# Exploring a minibinder's interface with bleomycin resistance protein

The target is bleomycin resistance protein from Bacillales: MKMIAAIPRFPVSLIQESILFYHKMGFEIVYSDSEYAILSMDKVEIHLFKWSETEGISKLVAQSCRIHVKKVEQFYEKYKDMNIIHPNGVLTRQNWGELDFTIIDLDNNAINFFQ

The starting binder is: SSFEGLSKKEKEEILREREKRRMDILVENFEYFLEKNPGNPKLAEEFYEALIERAERQIKNSPGEDKKFYEKKKKKLIEYFEKYKKQ

The predicted pose of the binder on its target:
């Protein structure tokens, strides 16, 4: 028995808008329709699914994941001027030694990039 | 420090600013998509139509300065897509 990967799935109000968001971050569109999308960059996949109400999405706890990256500072430099950095998630050396930052998408889902 | 402690007016202001941030991001990312995908006019048109619909909805539902903000964004979307179609 062998696990292969973990794939985050994020609820979004409109698939097409979120595709534009993640495409600008460097994700490629593997598959999309009005209800679902599969995005990839390197060995990382993210899935998007449409949630039936925008208000319901805002009342649900935001989904999050961490992505382990190399050269986290270069990712931060790419993203810092895109207006996507979480206000409390600028590039920071944490007490436990990790260097990380956090982006927030159009539906309040969060990705913590760390090294 | 809690969202439960915010007045109705404060909550409404936060939501308006979040929507304006969303529109800014979407308009910029649409331009980027068009630059990177000159050979995909069908998908480009799908994004264009979705973004125009959002902008028009915000124009209809927004007073004063917010209406002007969304009108400017709609104008940019049209300009970007017209330039793209000429390619």
């Amino acid at each position: 028995m062998k696990m292969i990967a973990a794939i985050p799935r994020f609820p979004v109000s409109l698939i097409q808008e979120s595709i534009l968001f993640y495409h600008k971050m460097g994700f490629e569109i593997v598959y999309s329709d009005s209800e679902y999308a599969i995005l990839s960059m390197d060995k990382v996949e993210i899935h998007l699914f449409k949630w039936s109400e925008t208000e319901g999405i805002s009342k649900l706890v935001a989904q999050s994941c961490r992505i382990h990256v190399k050269k986290v500072e270069q990712f931060y430099e790419k993203y810092k001027d895109m207006n996507i950095i979480h206000p409390n998630g600028v590039l920071t050396r944490q007490n436990w030694g990790e260097l990380d930052f956090t982006i927030i998408d159009l539906d309040n889902n969060a990705i913590n990039f760390f090294q | 420090s809690s969202f439960e402690g915010l007045s109705k007016k404060e909550k409404e202001e936060i939501l308006r600013e979040r929507e304006k941030r969303r529109m800014d991001i979407l308009v910029e990312n649409f331009e980027y998509f068009l630059e990177k995908n000159p050979g995909n006019p069908k998908l480009a048109e799908e994004f264009y139509e979705a973004l125009i619909e959002r902008a028009e909805r915000q124009i209809k539902n927004s007073p004063g300065e917010d209406k002007k903000f969304y009108e400017k964004k709609k104008k940019k979307l049209i300009e970007y897509f017209e330039k793209y179609k000429k390619q």

All structures and binding effects here are model predictions, and experiments could show something different.

## The central contacts of both helices

What happens when the binder changes Leu26 to Phe and Tyr32 to Thr?

Affinity is expected to fall sharply against the baseline, the best design so far, here the starting binder. Leu26 originally rests against target Glu17 and Leu106, and Tyr32 against target His23 and Lys24. The candidate has no reliable pose, so crowding by Phe and lost coverage with Thr are only possibilities.

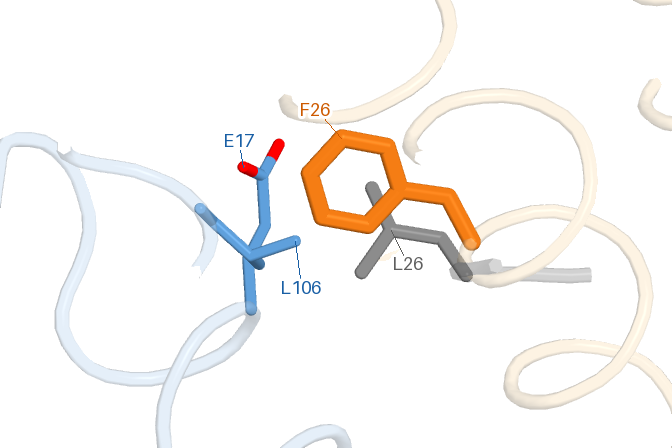
Leu26 to Phe beside target Glu17 and Leu106, with the old side chain gray, the new one orange and target residues blue. Only one of the repeated predictions is pictured each time, with dashes for its possible hydrogen bonds; a bond that most other predictions lack is treated as absent in the text.

What about Glu19 to Arg, Tyr32 to Phe and Phe47 to Asn?

These replacements are expected to reduce affinity. Binder position 19 makes no lasting contact either way, while Phe32 keeps tyrosine's partners and adds target Leu20. Small, polar Asn47 gives up the ring's contacts with target Gln16, Ile19 and Leu20, a plausible cost, and the binder shifts.

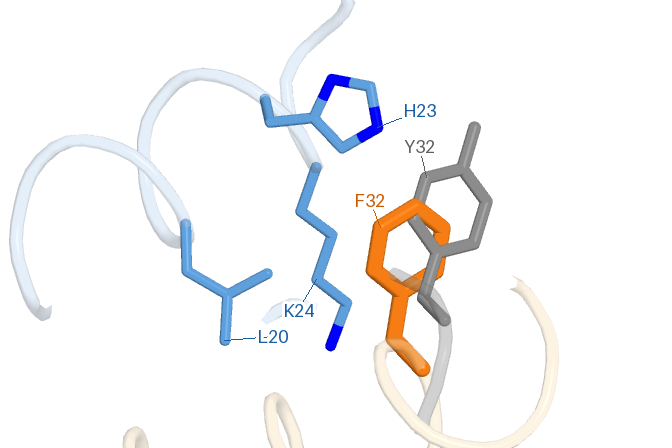
Tyr32 to Phe with target Leu20, His23 and Lys24.

How do Tyr32 to Met and Arg54 to Val fare?

They are expected to reduce affinity greatly. They remove the ring beside target His23 and Lys24 and a salt bridge to target Glu17. With no dependable placement, the contacts cannot say which matters more.

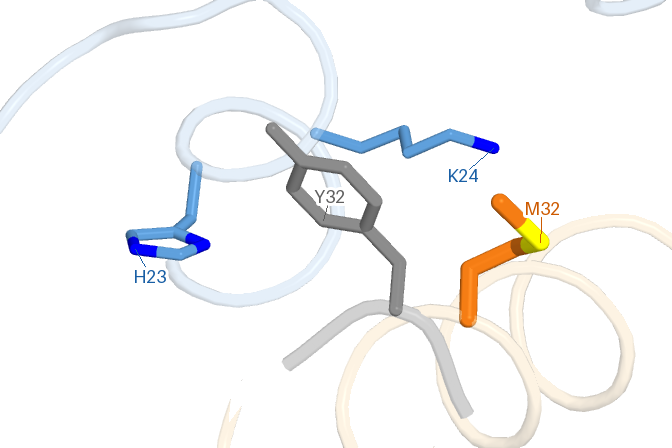
Tyr32 to Met with target His23 and Lys24.

What follows from Phe47 to Leu, Leu51 to Ile and Arg54 to Ser?

Expected affinity is about unchanged, and the baseline stays. Leu47 still meets target Gln16, Ile19 and Leu20, and Ile51 still meets that leucine, suggesting that similar hydrophobic side chains can serve. Ser54 loses the salt bridge, though new contacts, including a hydrogen bond from binder Asn37 to target His23, may compensate.

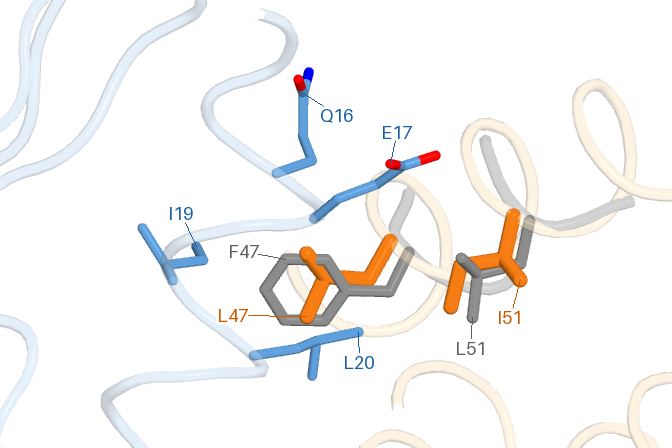
Phe47 to Leu and Leu51 to Ile with target Gln16, Glu17, Ile19 and Leu20.

## Around target Leu106 and Leu20

What do Ile25 to Ser, Tyr32 to Asn and Leu51 to Gly do?

A large reduction in affinity is expected. Ile25 and Leu51 cover target Leu106 and Leu20 respectively in the baseline. All three replacements strip away nonpolar surface, and glycine may loosen the second helix, but the candidate's pose is too uncertain to confirm a cause.

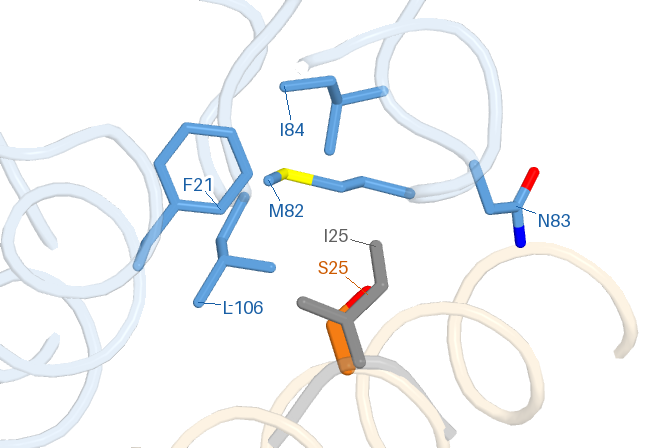
Ile25 to Ser, overlaid on the baseline pose, with target Phe21, Asn83 and Leu106.

And Ile25 to Glu, Asn29 to Thr and Asn37 to Tyr?

This set is also expected to reduce affinity steeply. Baseline Asn29 hydrogen-bonds to the backbone of target Leu20, while Asn37 only grazes target His23. No clear pose emerges, though a charge beside the target's greasy Leu106 could be costly.

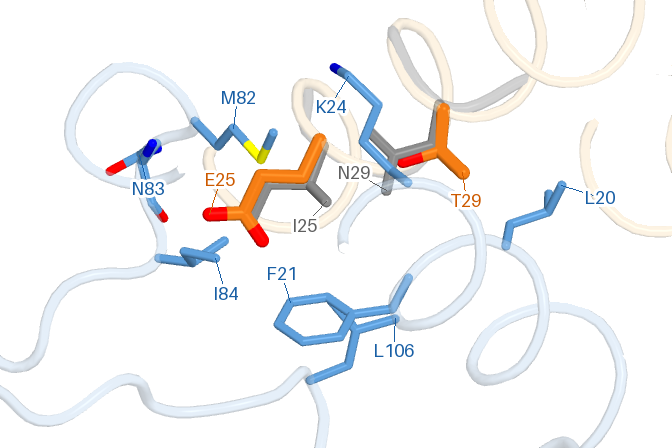
Asn29 to Thr and Ile25 to Glu, overlaid on the baseline pose, with target Leu20, Lys24 and Leu106.

How does the second helix take Phe47 to Ser, Ala50 to Leu and Arg54 to Tyr?

Affinity is expected to drop substantially. Serine probably cannot cover target Ile19 and Leu20 as Phe47 does, and Leu50 adds bulk near target Gln16. Both ideas rest on baseline contacts, since the candidate cannot be placed reliably.

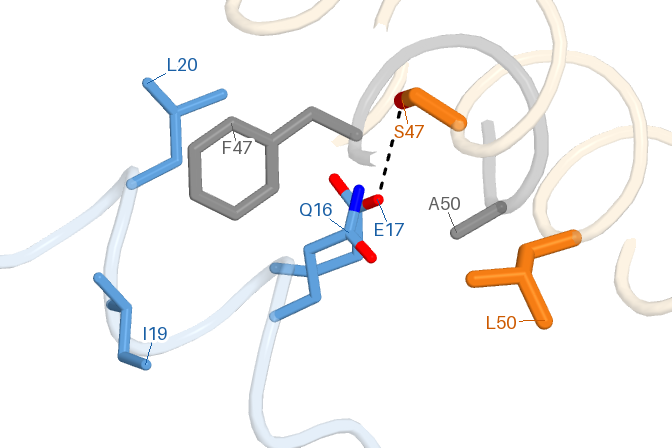
Phe47 to Ser and Ala50 to Leu with target Gln16, Glu17, Ile19 and Leu20.

What comes of Arg22 to Val, Asn29 to Asp and Arg54 to Tyr?

Together they are expected to reduce affinity markedly. Val22 still touches target Leu106 but loses arginine's hydrogen bond to its backbone. Asp29 bonds to target His23 instead of the Leu20 backbone, and Tyr54 meets target Leu14 instead of Glu17. The new contacts apparently fail to repay those lost.

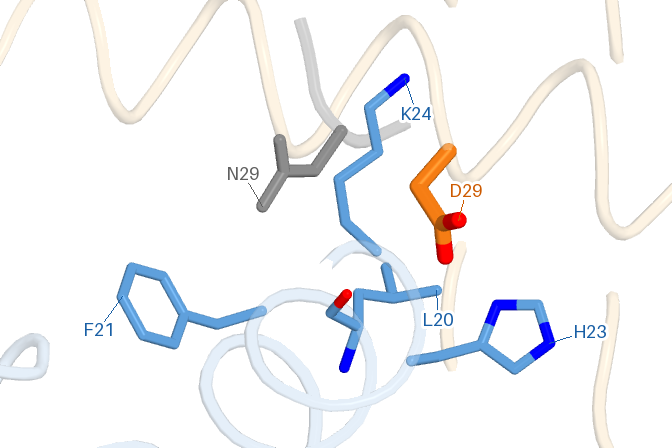
Asn29 to Asp with target Leu20, Phe21, His23 and Lys24.

## Along the target helix from Gln16 to Lys24

Where do Tyr32 to Phe, Phe47 to Ile and Arg54 to Met lead?

The candidate is expected to have reduced affinity. All three positions keep their neighbours, although Met54 cannot form a salt bridge. Losses elsewhere may matter: binder Leu26 leaves target Leu106, and target Leu20 loses both its contact with binder Leu51 and its hydrogen bond from binder Asn29.

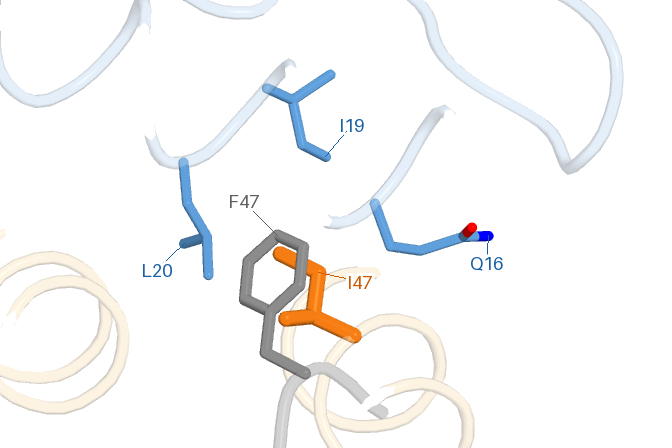
Phe47 to Ile with target Gln16, Ile19 and Leu20.

What if Tyr32 to Leu is paired with Glu46 to Lys?

The pair is expected to reduce affinity severely. It removes the aromatic face against target His23 and Lys24 and reverses a charge near target Gln16. Without a trustworthy pose, the cause stays open.

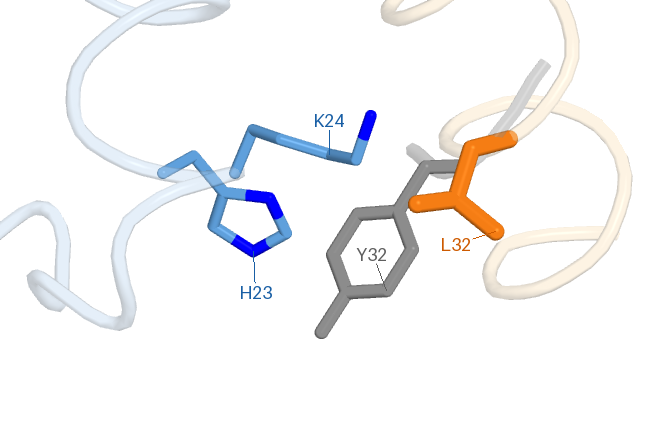
Tyr32 to Leu with target His23 and Lys24.

## The target's Leu106 loop and its surroundings

How does the binder respond to Arg18 to Thr and Arg22 to Trp?

Much lower affinity is expected. Arg18 only brushes target Asn108, whereas Arg22 lies against target Leu106 and bonds to its backbone. Rigid tryptophan may be unable to copy that reach, but the new contacts are unresolved.

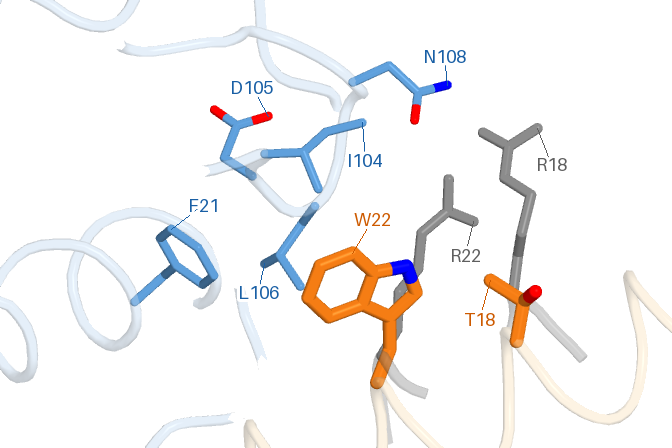
Arg22 to Trp and Arg18 to Thr with target Asp105, Leu106 and Asn108.

What is the effect of Ile25 to Arg, Tyr32 to Glu and Arg54 to Gln?

They are expected to reduce affinity. The binder sits differently: Arg25 meets target Tyr31 instead of Leu106, Glu32 has no stable partner, and Gln54 lies against target Glu28 and Ile29, bonding to the latter's backbone. Charges at two packing positions may disfavor the original arrangement.

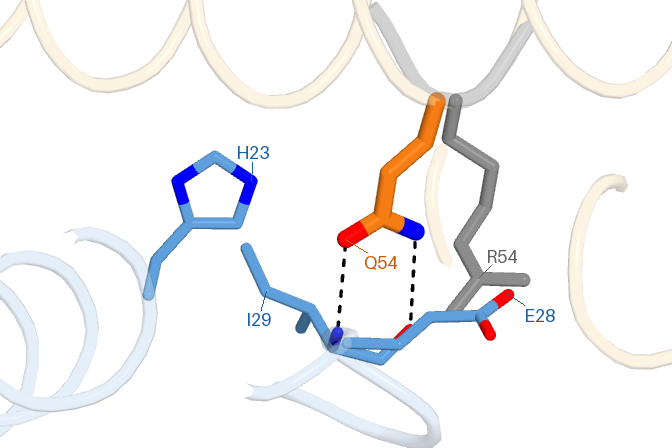
Arg54 to Gln, with the old binder overlaid on the new pose, near target His23, Glu28 and Ile29.

How about Ile25 to Leu, Leu26 to His and Ala50 to Leu?

Expected affinity falls a long way. Binder Ile25 and Leu26 share target Leu106 in the baseline, so altered branching and a polar histidine might disturb that patch. Leu50 could also contribute, and no credible pose settles the matter.

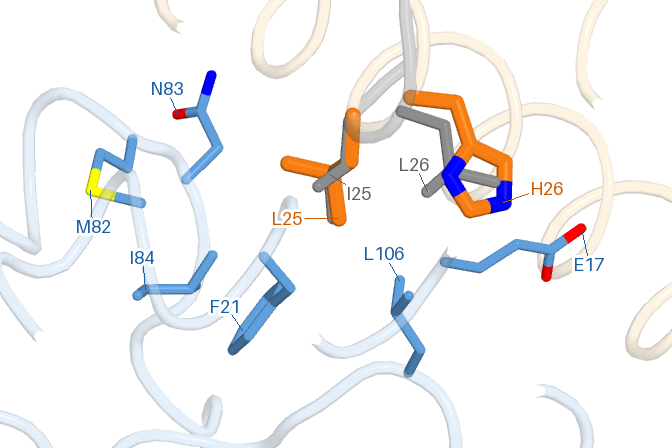
Leu26 to His and Ile25 to Leu with target Glu17, Phe21 and Leu106.

What results from Ile25 to Tyr, Glu46 to Met and Arg54 to Lys?

This combination is expected to reduce affinity heavily. Lys54 preserves the positive charge that faces target Glu17, but Met46 removes a charge near target Gln16, and Tyr25 may be too bulky beside target Leu106. The candidate's placement is uncertain, so this remains conjecture.

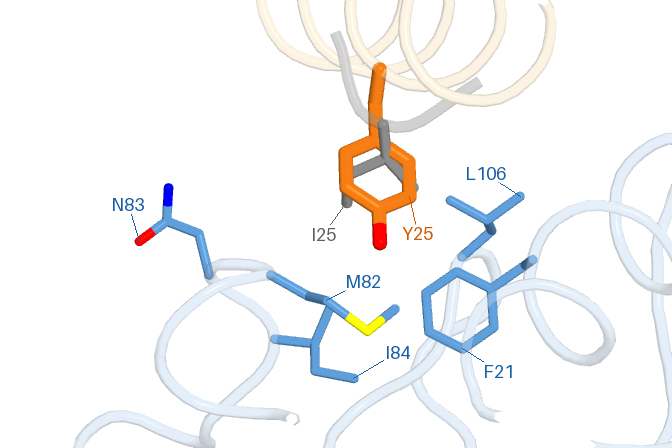
Ile25 to Tyr with target Phe21, Met82, Asn83, Ile84 and Leu106.

## Facing target Glu17, His23 and Lys24

What do Glu49 to Thr and Arg54 to Phe bring?

They are expected to enhance affinity, and both enter the baseline. Binder position 49 has no persistent contact before or after, and Phe54 only skims target Glu17, abandoning the salt bridge. Elsewhere, binder Leu26 gains target Leu20 and binder Glu46 hydrogen-bonds to target Gln16, while binder Asn29 loses its backbone bond and Tyr32 leaves target His23. These mixed changes do not clearly explain the gain.

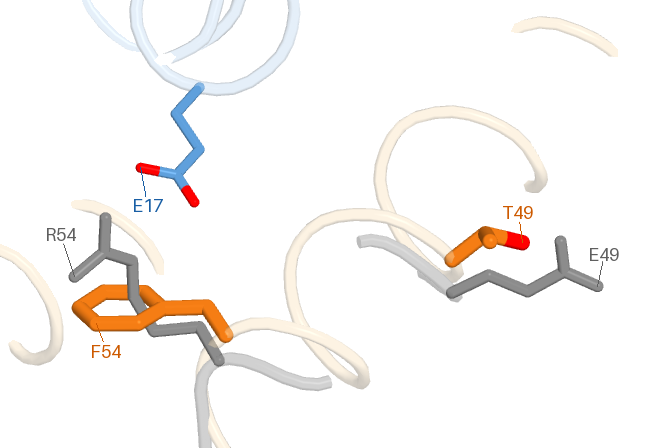
Arg54 to Phe and Glu49 to Thr with target Glu17.

On this baseline, what happens with Arg18 to Lys, Asn29 to Ala and Asn37 to Glu?

Enhanced affinity is expected, and all three are kept. Lys18 makes no steady contact, while Ala29 preserves packing against target Leu20 and Lys24 with a small, helix-favoring side chain. In the binder's loop, Glu37 turns a glancing contact with target His23 into a hydrogen bond. Binder Tyr32 regains that histidine and binder Glu28 forms a salt bridge with target Lys24, although binder Arg22 loses one with target Asp107. No single replacement can take the credit.

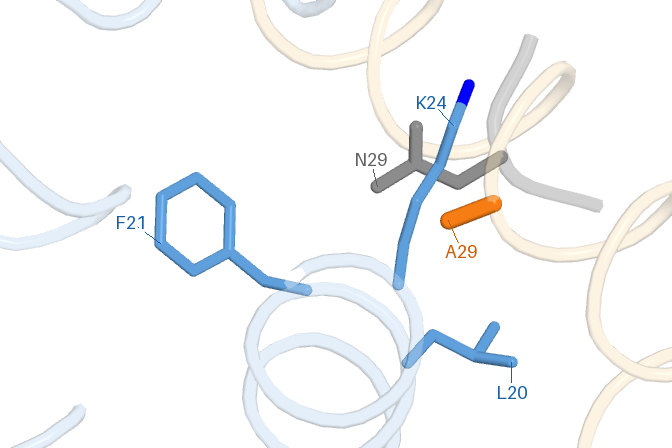
Asn29 to Ala with target Leu20, Phe21 and Lys24.

## The whole interface

The best design carries Lys18, Ala29, Glu37, Thr49 and Phe54, which together are expected to enhance affinity greatly over the start: SSFEGLSKKEKEEILREKEKRRMDILVEAFEYFLEKEPGNPKLAEEFYTALIEFAERQIKNSPGEDKKFYEKKKKKLIEYFEKYKKQ

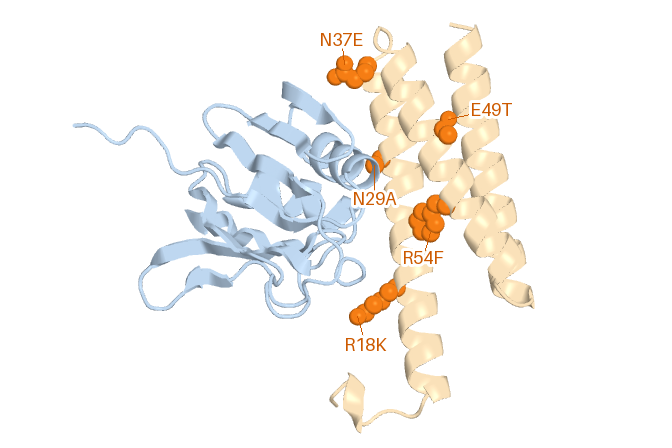
The final complex, with the target pale blue, the binder pale orange and side chains that differ from the start as orange spheres.

What does this target want from a binder?

The predictions favor a hydrophobic core, with binder Ile25 and Leu26 on target Leu106, and binder Ala29, Phe33, Phe47 and Leu51 around target Leu20. Leu47 and Ile51 are tolerated in one combination. Polar contacts border this core: binder Arg21 and Arg22 bond to the backbones of target Asn83 and Leu106, and binder Glu28, Glu37 and Glu46 engage target Lys24, His23 and Gln16 respectively. Binder position 54 needs no positive charge, and in the final design Arg22 pairs with target Glu17.

The predictions also favor keeping binder Arg22, Ile25, Leu26 and Tyr32, and avoiding small polar residues at position 47. Every candidate that departs from this advice has lower expected affinity, though each carries several replacements, so the individual costs remain inferences.